# Designing a minibinder against the ATP synthase epsilon subunit

A site built from β-strands and loops, with greasy side chains among charged ones, poses a chemical problem: how can a binder cover nonpolar surface without stranding polar groups away from water? Here the site belongs to the F0F1-type ATP synthase epsilon subunit of Candidatus Carsonella, and the minibinder has 81 residues. All structures are models, and every binding effect is predicted from them rather than measured.

Target sequence: MNVFIISEYNEVFYSDINLVRLFFNKNSFSVMNNHVPTIGRISVISFKKKDKIYLYCLKNAHFIQKKNFLNIICDNYELL

Starting binder: NEDDASALQALLAAISSKSASKLSKKRGKRIIKEYKDFLDDDDDDEIQVVLFDKNGNMKIKEIDKSKLSPEQVEALKAALQ

This is the structural model for those sequences.
Amino acid sequence: MNVFIISEYNEVFYSDINLVRLFFNKNSFSVMNNHVPTIGRISVISFKKKDKIYLYCLKNAHFIQKKNFLNIICDNYELL
Amino acid sequence: NEDDASALQALLAAISSKSASKLSKKRGKRIIKEYKDFLDDDDDDEIQVVLFDKNGNMKIKEIDKSKLSPEQVEALKAALQ
Repeated sequence: MNVFIISEYNEVFYSDINLVRLFFNKNSFSVMNNHVPTIGRISVISFKKKDKIYLYCLKNAHFIQKKNFLNIICDNYELL
Repeated sequence: NEDDASALQALLAAISSKSASKLSKKRGKRIIKEYKDFLDDDDDDEIQVVLFDKNGNMKIKEIDKSKLSPEQVEALKAALQ
């Protein structure tokens, strides 16, 4: 799946992601390709690409997931 | 149900406002277009809305797209303006 993280100043894109974990507060869930379309608030995402784990902290973020896209709109993001 | 559709409408409005005011216009417009096209598409039966209650617990609301009235669909599309 494709992961886009977009803020006012920056954006970042990752292709060929198999699974993304989405976190808000103490809760999490996972999305894959063709997961049922989902919309919500989000504070952290985690995913793996080429044996590297990416962890993004997101400020005031919302996500939209449909088919093979996960799109995140936020005020700011930081790779941890 | 109507409460779930209202929650979805509020999320779409928040996403649309943030996309219109803060983003690379190309990427924000693509996201909005994809969700408008999804509302017209018969391939998916439901939409999940992820909400958090006053205690911080995650609630996943499922909206059956086939049970939305044409008026509700148009209201959701308008929220994406």

Each trial edits the working design, the best binder so far, and is compared with it. The starting binder has no reliable modelled pose.

## Trial 1: F to P at position 52

In silico, P52 should raise affinity for the target, and it enters the working design. A credible complex appears, with this first-strand proline against target F24 and R41. Its compact ring may fit better than phenylalanine, though there are no trustworthy earlier contacts to compare.

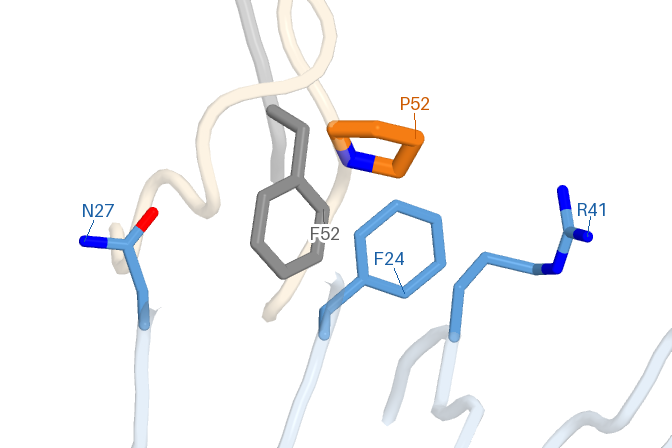
F to P at position 52 near target F24, N27 and R41, with the old side chain gray, the new orange and target residues blue. These views use one predicted model apiece and draw its polar contacts as dashes; the discussion ignores those that don't recur across predictions.

## Trial 2: Q to L at position 48

L48 leaves the binder's predicted hold about as it was, and is not adopted. Like glutamine, this first-strand leucine touches target V36 and T38 and makes backbone hydrogen bonds with P37 and I39. Glutamine's hydrogen bond to target T38 disappears, so it seems dispensable.

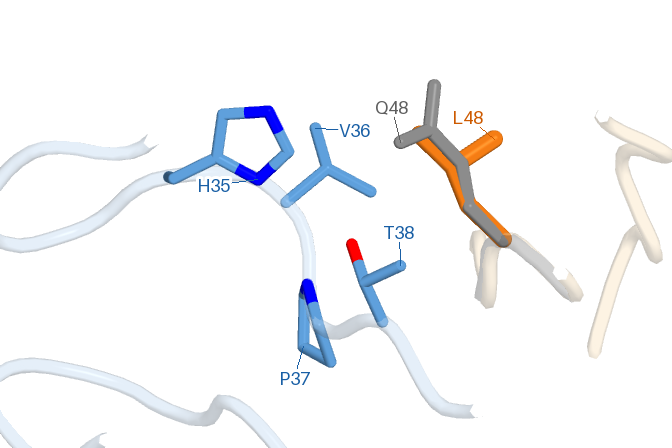
Q to L at position 48 beside target V36, P37 and T38.

## Trial 3: Q to N at position 48

Against the target, the N48 variant is predicted to perform worse, so Q48 stays. The backbone pairing survives, but the shorter side chain loses both the hydrogen bond to target T38 and contact with V36. Since leucine manages without that bond, reach probably matters more.

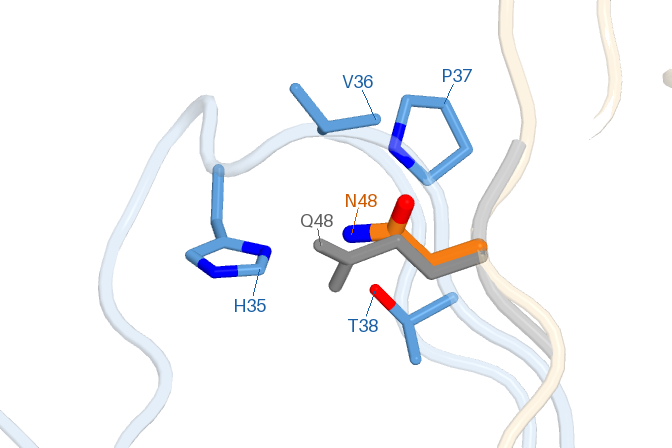
Q to N at position 48 beside target V36, P37 and T38.

## Trial 4: L to S at position 11, V to D at 49, V to D at 50

With S11, D49 and D50, the binder is expected to bind far less readily, and the edits are dropped. No dependable pose remains. Binder L11, in the first helix, normally covers target I39, G40 and R41; V50 meets F29 and F63, while V49 only grazes I39. Burying carboxylates is probably costly, but the edits cannot be separated.

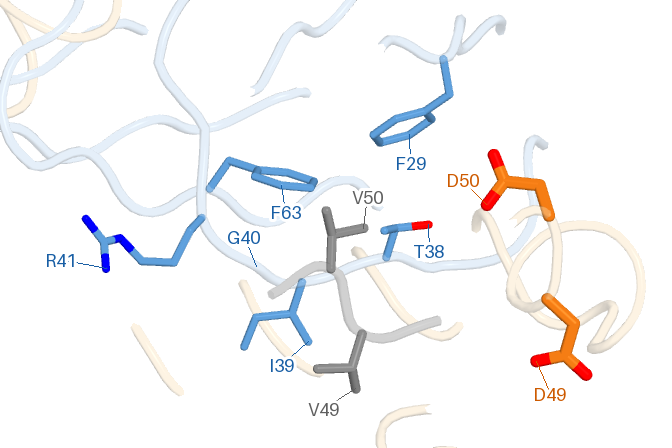
V to D at positions 49 and 50, overlaid on the earlier pose near target F29, I39 and F63.

## Trial 5: R to K at position 27, V to K at 50, G to V at 56, M to I at 58

Consider K27, K50, V56 and I58 together: predicted affinity falls sharply, the pose becomes uncertain, and none is kept. In the working design, second-helix R27 bonds to the backbone of target S7 and E8 and pairs with E11. Second-strand G56 and M58 hydrogen-bond to target N25 and N27. One plausible problem is again a charge at position 50, facing aromatic rings.

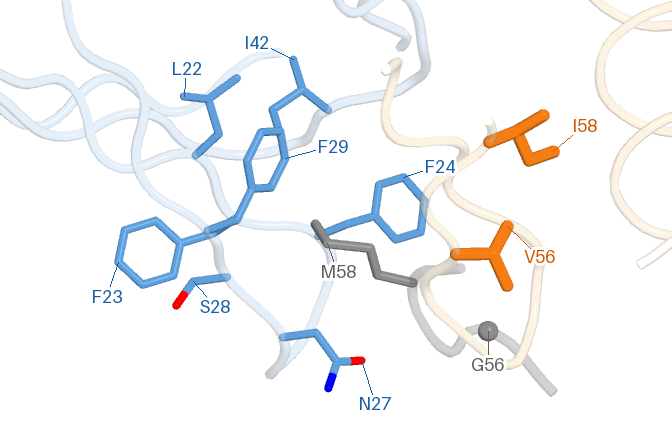
M to I at position 58 and G to V at 56, overlaid on the earlier pose near target F24, N27 and F29.

## Trial 6: L to A at position 11, I to E at 15, M to F at 58

If A11, E15 and F58 are introduced, binding is likely to be much poorer, so they are discarded. The model cannot place this binder convincingly. Binder L11 and I15 both cover target I39, and shrinking one while charging the other may spoil that patch. Rigid F58 could also crowd target F24 and F29.

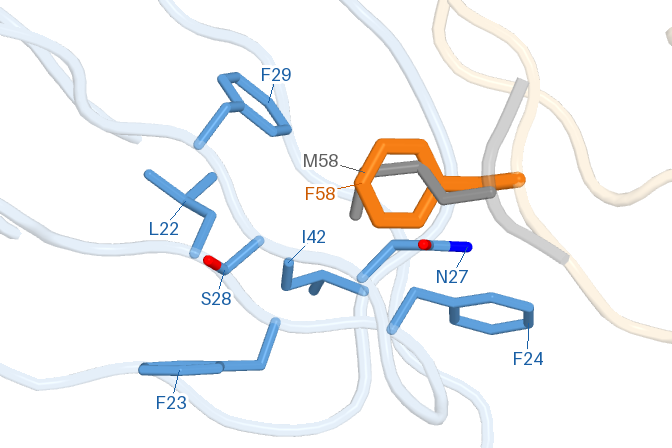
M to F at position 58 near target F24, N27 and F29.

## Trial 7: E to P at position 34, Y to R at 35, D to K at 37

In silico, P34, R35 and K37 should greatly lower affinity; no clear pose emerges, and the working design stands. On its second helix, E34 hydrogen-bonds to target N71, Y35 rests on I39 and I64, and D37 has a backbone hydrogen bond with K66. New positive charges beside hydrophobic residues and a lysine may be unwelcome.

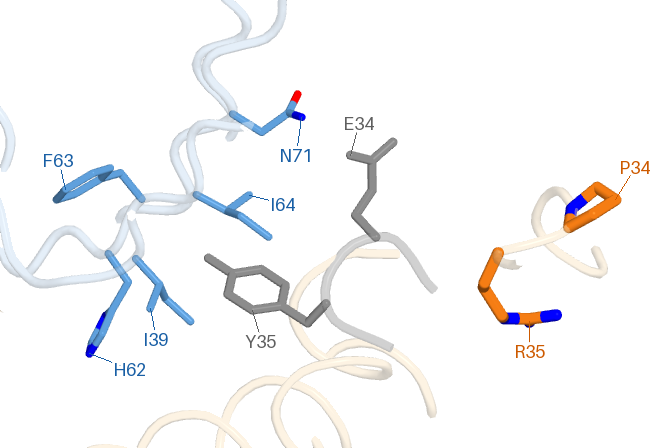
Y to R at position 35 and E to P at 34, overlaid on the earlier pose near target I39, I64 and N71.

## Trial 8: M to L at position 58

L58 leaves the modelled grip essentially unchanged, and M58 stays. Leucine gives up target F23 and S28 but keeps F24, N27 and F29, along with the backbone hydrogen bond to N27. A similarly sized aliphatic side chain apparently serves equally well.

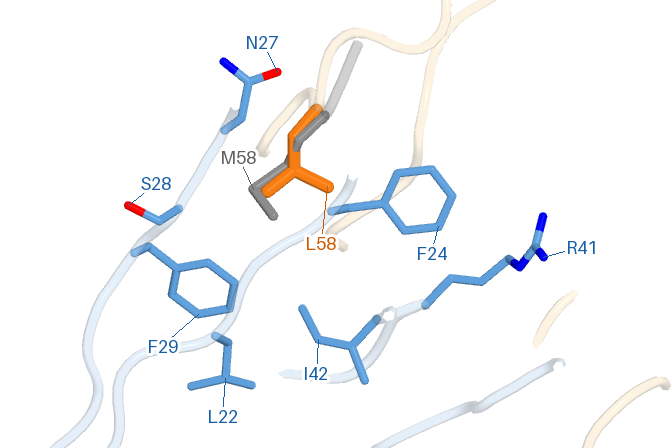
M to L at position 58 near target F24, N27 and F29.

## Trial 9: L to H at position 12, Y to R at 35, F to Y at 38

The variant with H12, R35 and Y38 is predicted to perform far worse, has no settled pose, and is set aside. Binder L12 only brushes target I39, whereas F38 nestles among P37, T38, I39, I64 and K66. R35 recurs from trial 7, making it a suspect, though burying a hydroxyl at 38 could also hurt.

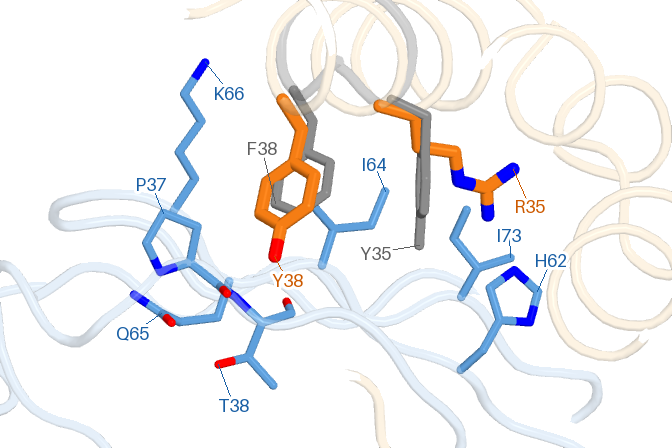
F to Y at position 38 and Y to R at 35 near target P37, I64 and K66.

## Trial 10: K to W at position 18, F to V at 38, Q to L at 48

With W18, V38 and L48, the binder is expected to bind far more readily, and all are carried forward. First-helix W18 trades lysine's salt bridge with target D75 for a hydrogen bond, and spreads over S7, I73 and C74. The smaller V38 still reaches target I39, I64 and K66. L48 alone was neutral, so the gain probably involves the other edits.

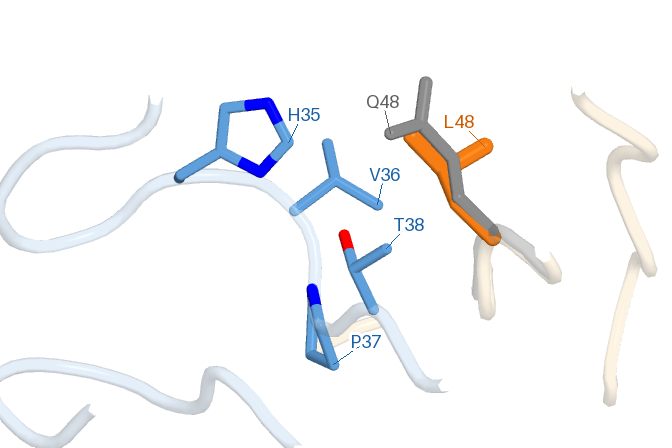
Q to L at position 48 beside target V36, P37 and T38.

## Trial 11: I to F at position 15, W to K at 18, Y to L at 35, M to P at 58

Consider F15, K18, L35 and P58: predicted affinity is lowered, and the set is rejected. F15 touches more of the target, including F63 and I64, and L35 keeps tyrosine's partners. However, K18 loses target S7 and C74, P58 loses the hydrogen bond to N27, and binder R27 releases the target backbone. Those losses may outweigh the added packing.

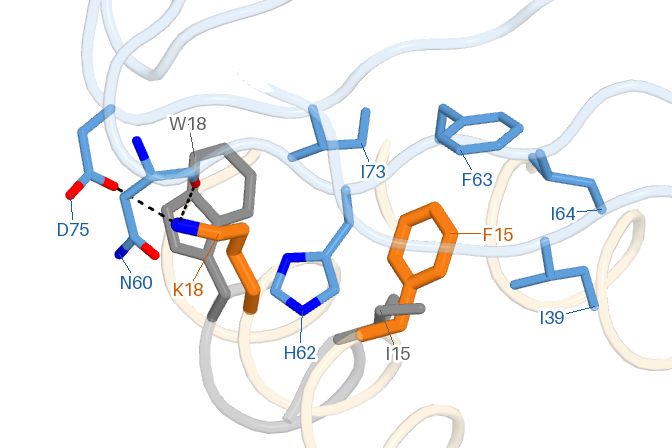
W to K at position 18 and I to F at 15 near target H62, I73 and D75.

## Trial 12: E to P at position 34

If P34 is introduced alone, binding is likely to be better, and it joins the working design. Glutamate by now only skims target I64 and N71, whereas proline sits against I64 and F69. A nonpolar ring seems to suit this spot, which shifts suspicion in trial 7 toward R35 and K37.

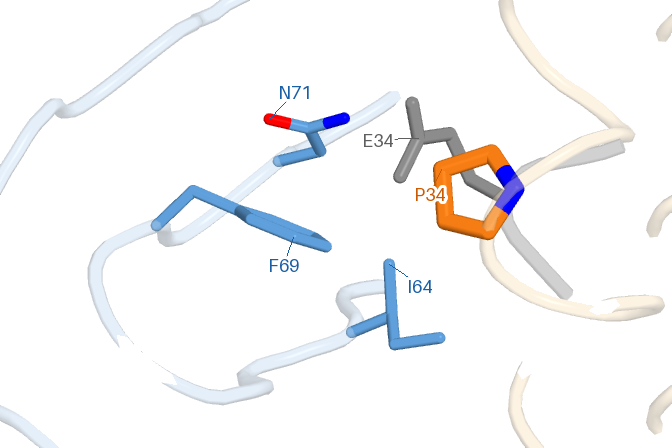
E to P at position 34 near target I64, F69 and N71.

## Trial 13: R to P at position 30

In silico, P30 should lower affinity drastically, so R30 stays. The arginine forms a salt bridge with target E11, and the variant has no trustworthy pose. Proline removes that charge and may also distort the second helix.

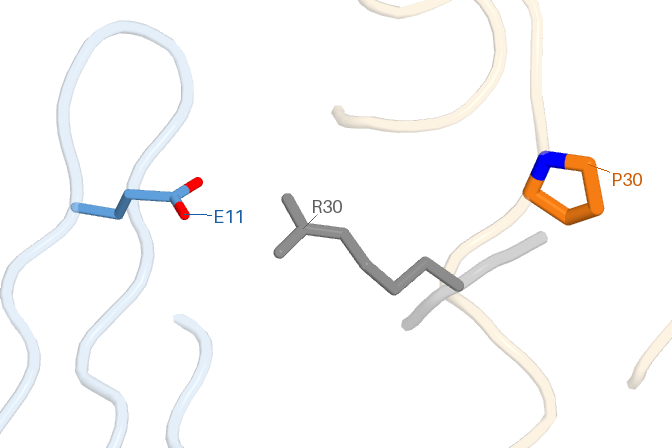
R to P at position 30, overlaid on the earlier pose near target E11.

## Trial 14: L to V at position 11, K to E at 22, V to A at 50

V11, E22 and A50 leave the predicted hold much looser and are not retained. V11 no longer reaches target R41 or H62, and A50 keeps its backbone pairing but loses F29. E22 abandons lysine's contact with target E8, plausibly through repulsion. Thinner packing and mismatched charge may both contribute.

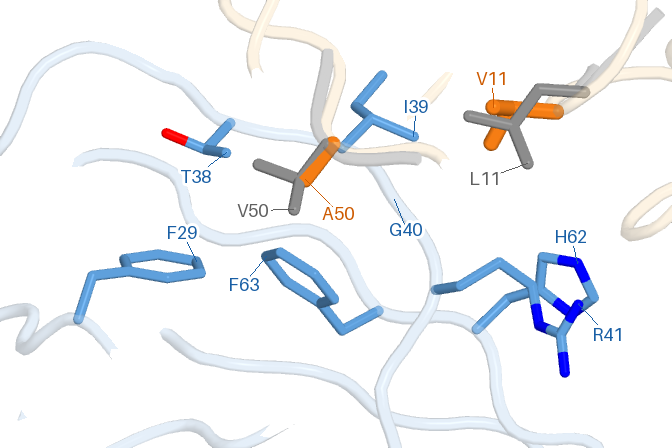
V to A at position 50 and L to V at 11 near target F29, R41 and H62.

## Trial 15: I to V at position 15, D to F at 44, D to K at 45, S to T at 69

The variant with V15, F44, K45 and T69 is predicted to perform better and becomes the working design. Loop residue F44 lies against target P37, K66 and K67; aspartate's salt bridge to K66 goes, but binder D37 forms one. V15 keeps target H62 and I73, while K45 and T69 make no lasting contact. No single edit can be credited.

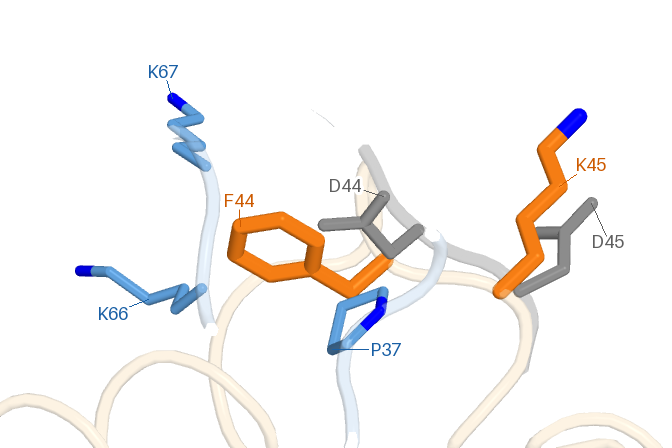
D to F at position 44 and D to K at 45 near target P37, K66 and K67.

## Trial 16: F to I at position 44

With I44, the binder is expected to bind about as before, so F44 remains. Isoleucine keeps target P37 but loses K66 and K67, and binder D37 loses its salt bridge. Neither the aromatic ring nor that bridge appears essential.

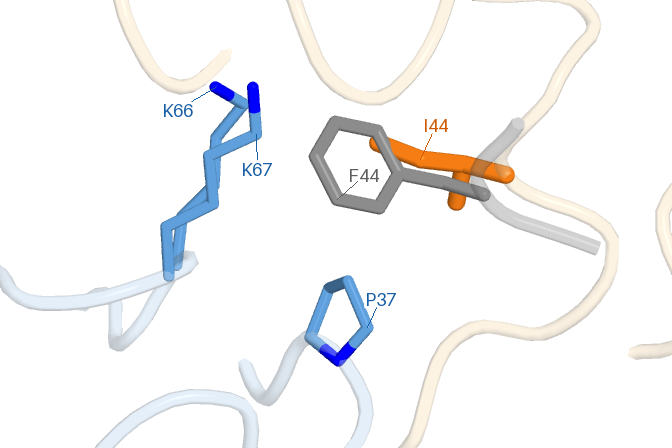
F to I at position 44 near target P37, K66 and K67.

## Trial 17: I to L at position 31, Y to D at 35, E to T at 46, V to I at 49

Consider L31, D35, T46 and I49: computed affinity drops steeply, and they are left behind. The pose shifts, with L31 moving from target I6 and I73 to F4, and D35 leaving I39 and I64 for a salt bridge with K66. T46 and I49 stay marginal. The new ion pair seemingly cannot repay the lost hydrophobic packing.

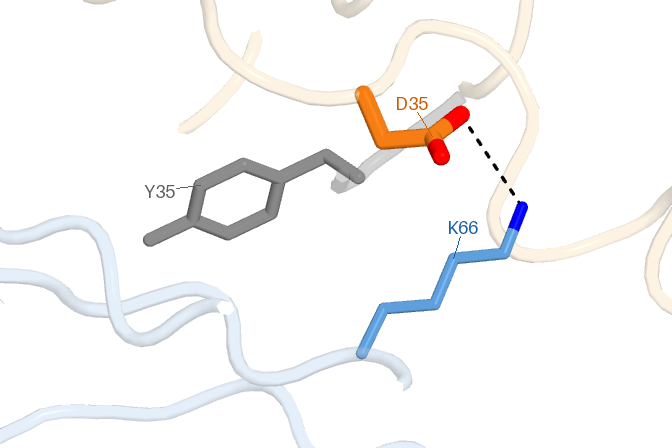
Y to D at position 35 near target K66, with the old binder overlaid on the new pose.

## Trial 18: Y to A at position 35, E to N at 46, L to Y at 48

If A35, N46 and Y48 are introduced, binding is likely to be far poorer, and the working design is unchanged. No convincing complex forms. Binder E46 hardly meets the target, so likelier causes are alanine uncovering target I39 and I64, or tyrosine crowding V36 and T38.

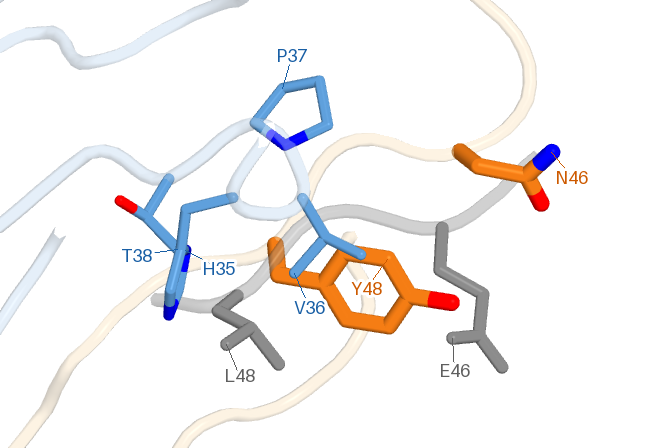
L to Y at position 48 and E to N at 46 near target V36, P37 and T38.

## Trial 19: P to R at position 34, I to E at 47, L to E at 48, M to K at 58

In silico, R34, E47, E48 and K58 should lower affinity severely; the pose is unresolved, and none is kept. Each puts a charge where a nonpolar side chain meets the target: P34 at I64, I47 at I39, L48 at V36, and M58 at F24. Stripping water from those charges is probably too expensive.

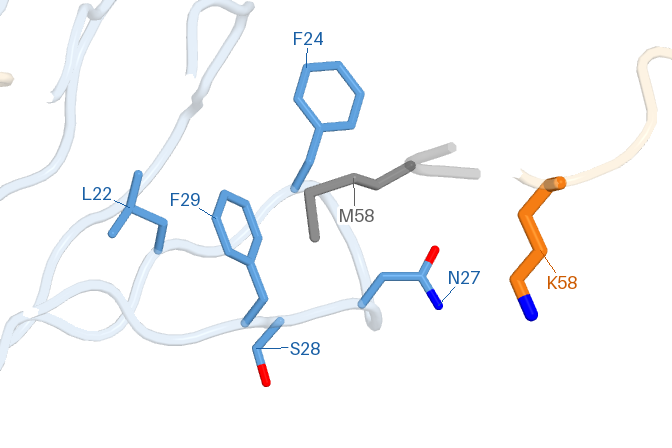
M to K at position 58, overlaid on the earlier pose near target F24, N27 and F29.

## The final design

The best design comes from trial 15 and combines V15, W18, P34, V38, F44, K45, L48, P52 and T69. It is predicted to bind far better than the start, through a confidently modelled interface.

Final binder: NEDDASALQALLAAVSSWSASKLSKKRGKRIIKPYKDVLDDDDFKEILVVLPDKNGNMKIKEIDKSKLTPEQVEALKAALQ

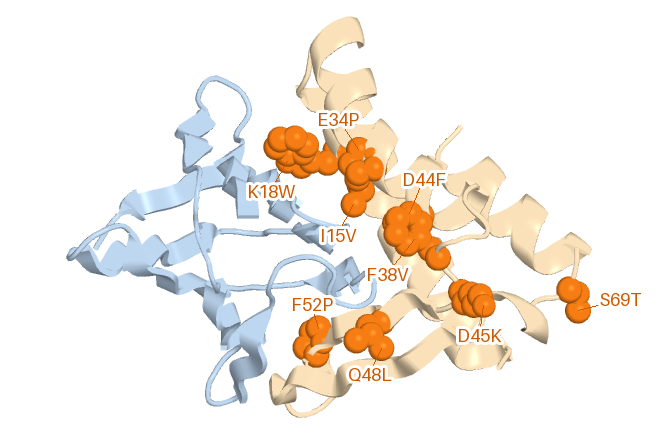
The final complex, with the target pale blue, the binder pale orange and side chains that differ from the start as orange spheres.

## What this target wants

The predictions favor a binder strand paired with the target backbone at P37, I39 and R41, surrounded by nonpolar packing. Binder L11, I47 and Y35 cover target I39, V50 meets F29 and F63, and I31 and W18 cover I73. Single edits support proline at binder positions 34 and 52. Position 48 accepts glutamine or leucine, 58 methionine or leucine, and 44 phenylalanine or isoleucine. Binder R27 and R30 supply positive charge opposite target E11.

The predictions disfavor proline at binder position 30 and shortening 48 to asparagine. They also argue against charges at 35, 47, 50 and 58 and smaller side chains at 11, 35 and 50, although that evidence comes from combined edits and is less certain.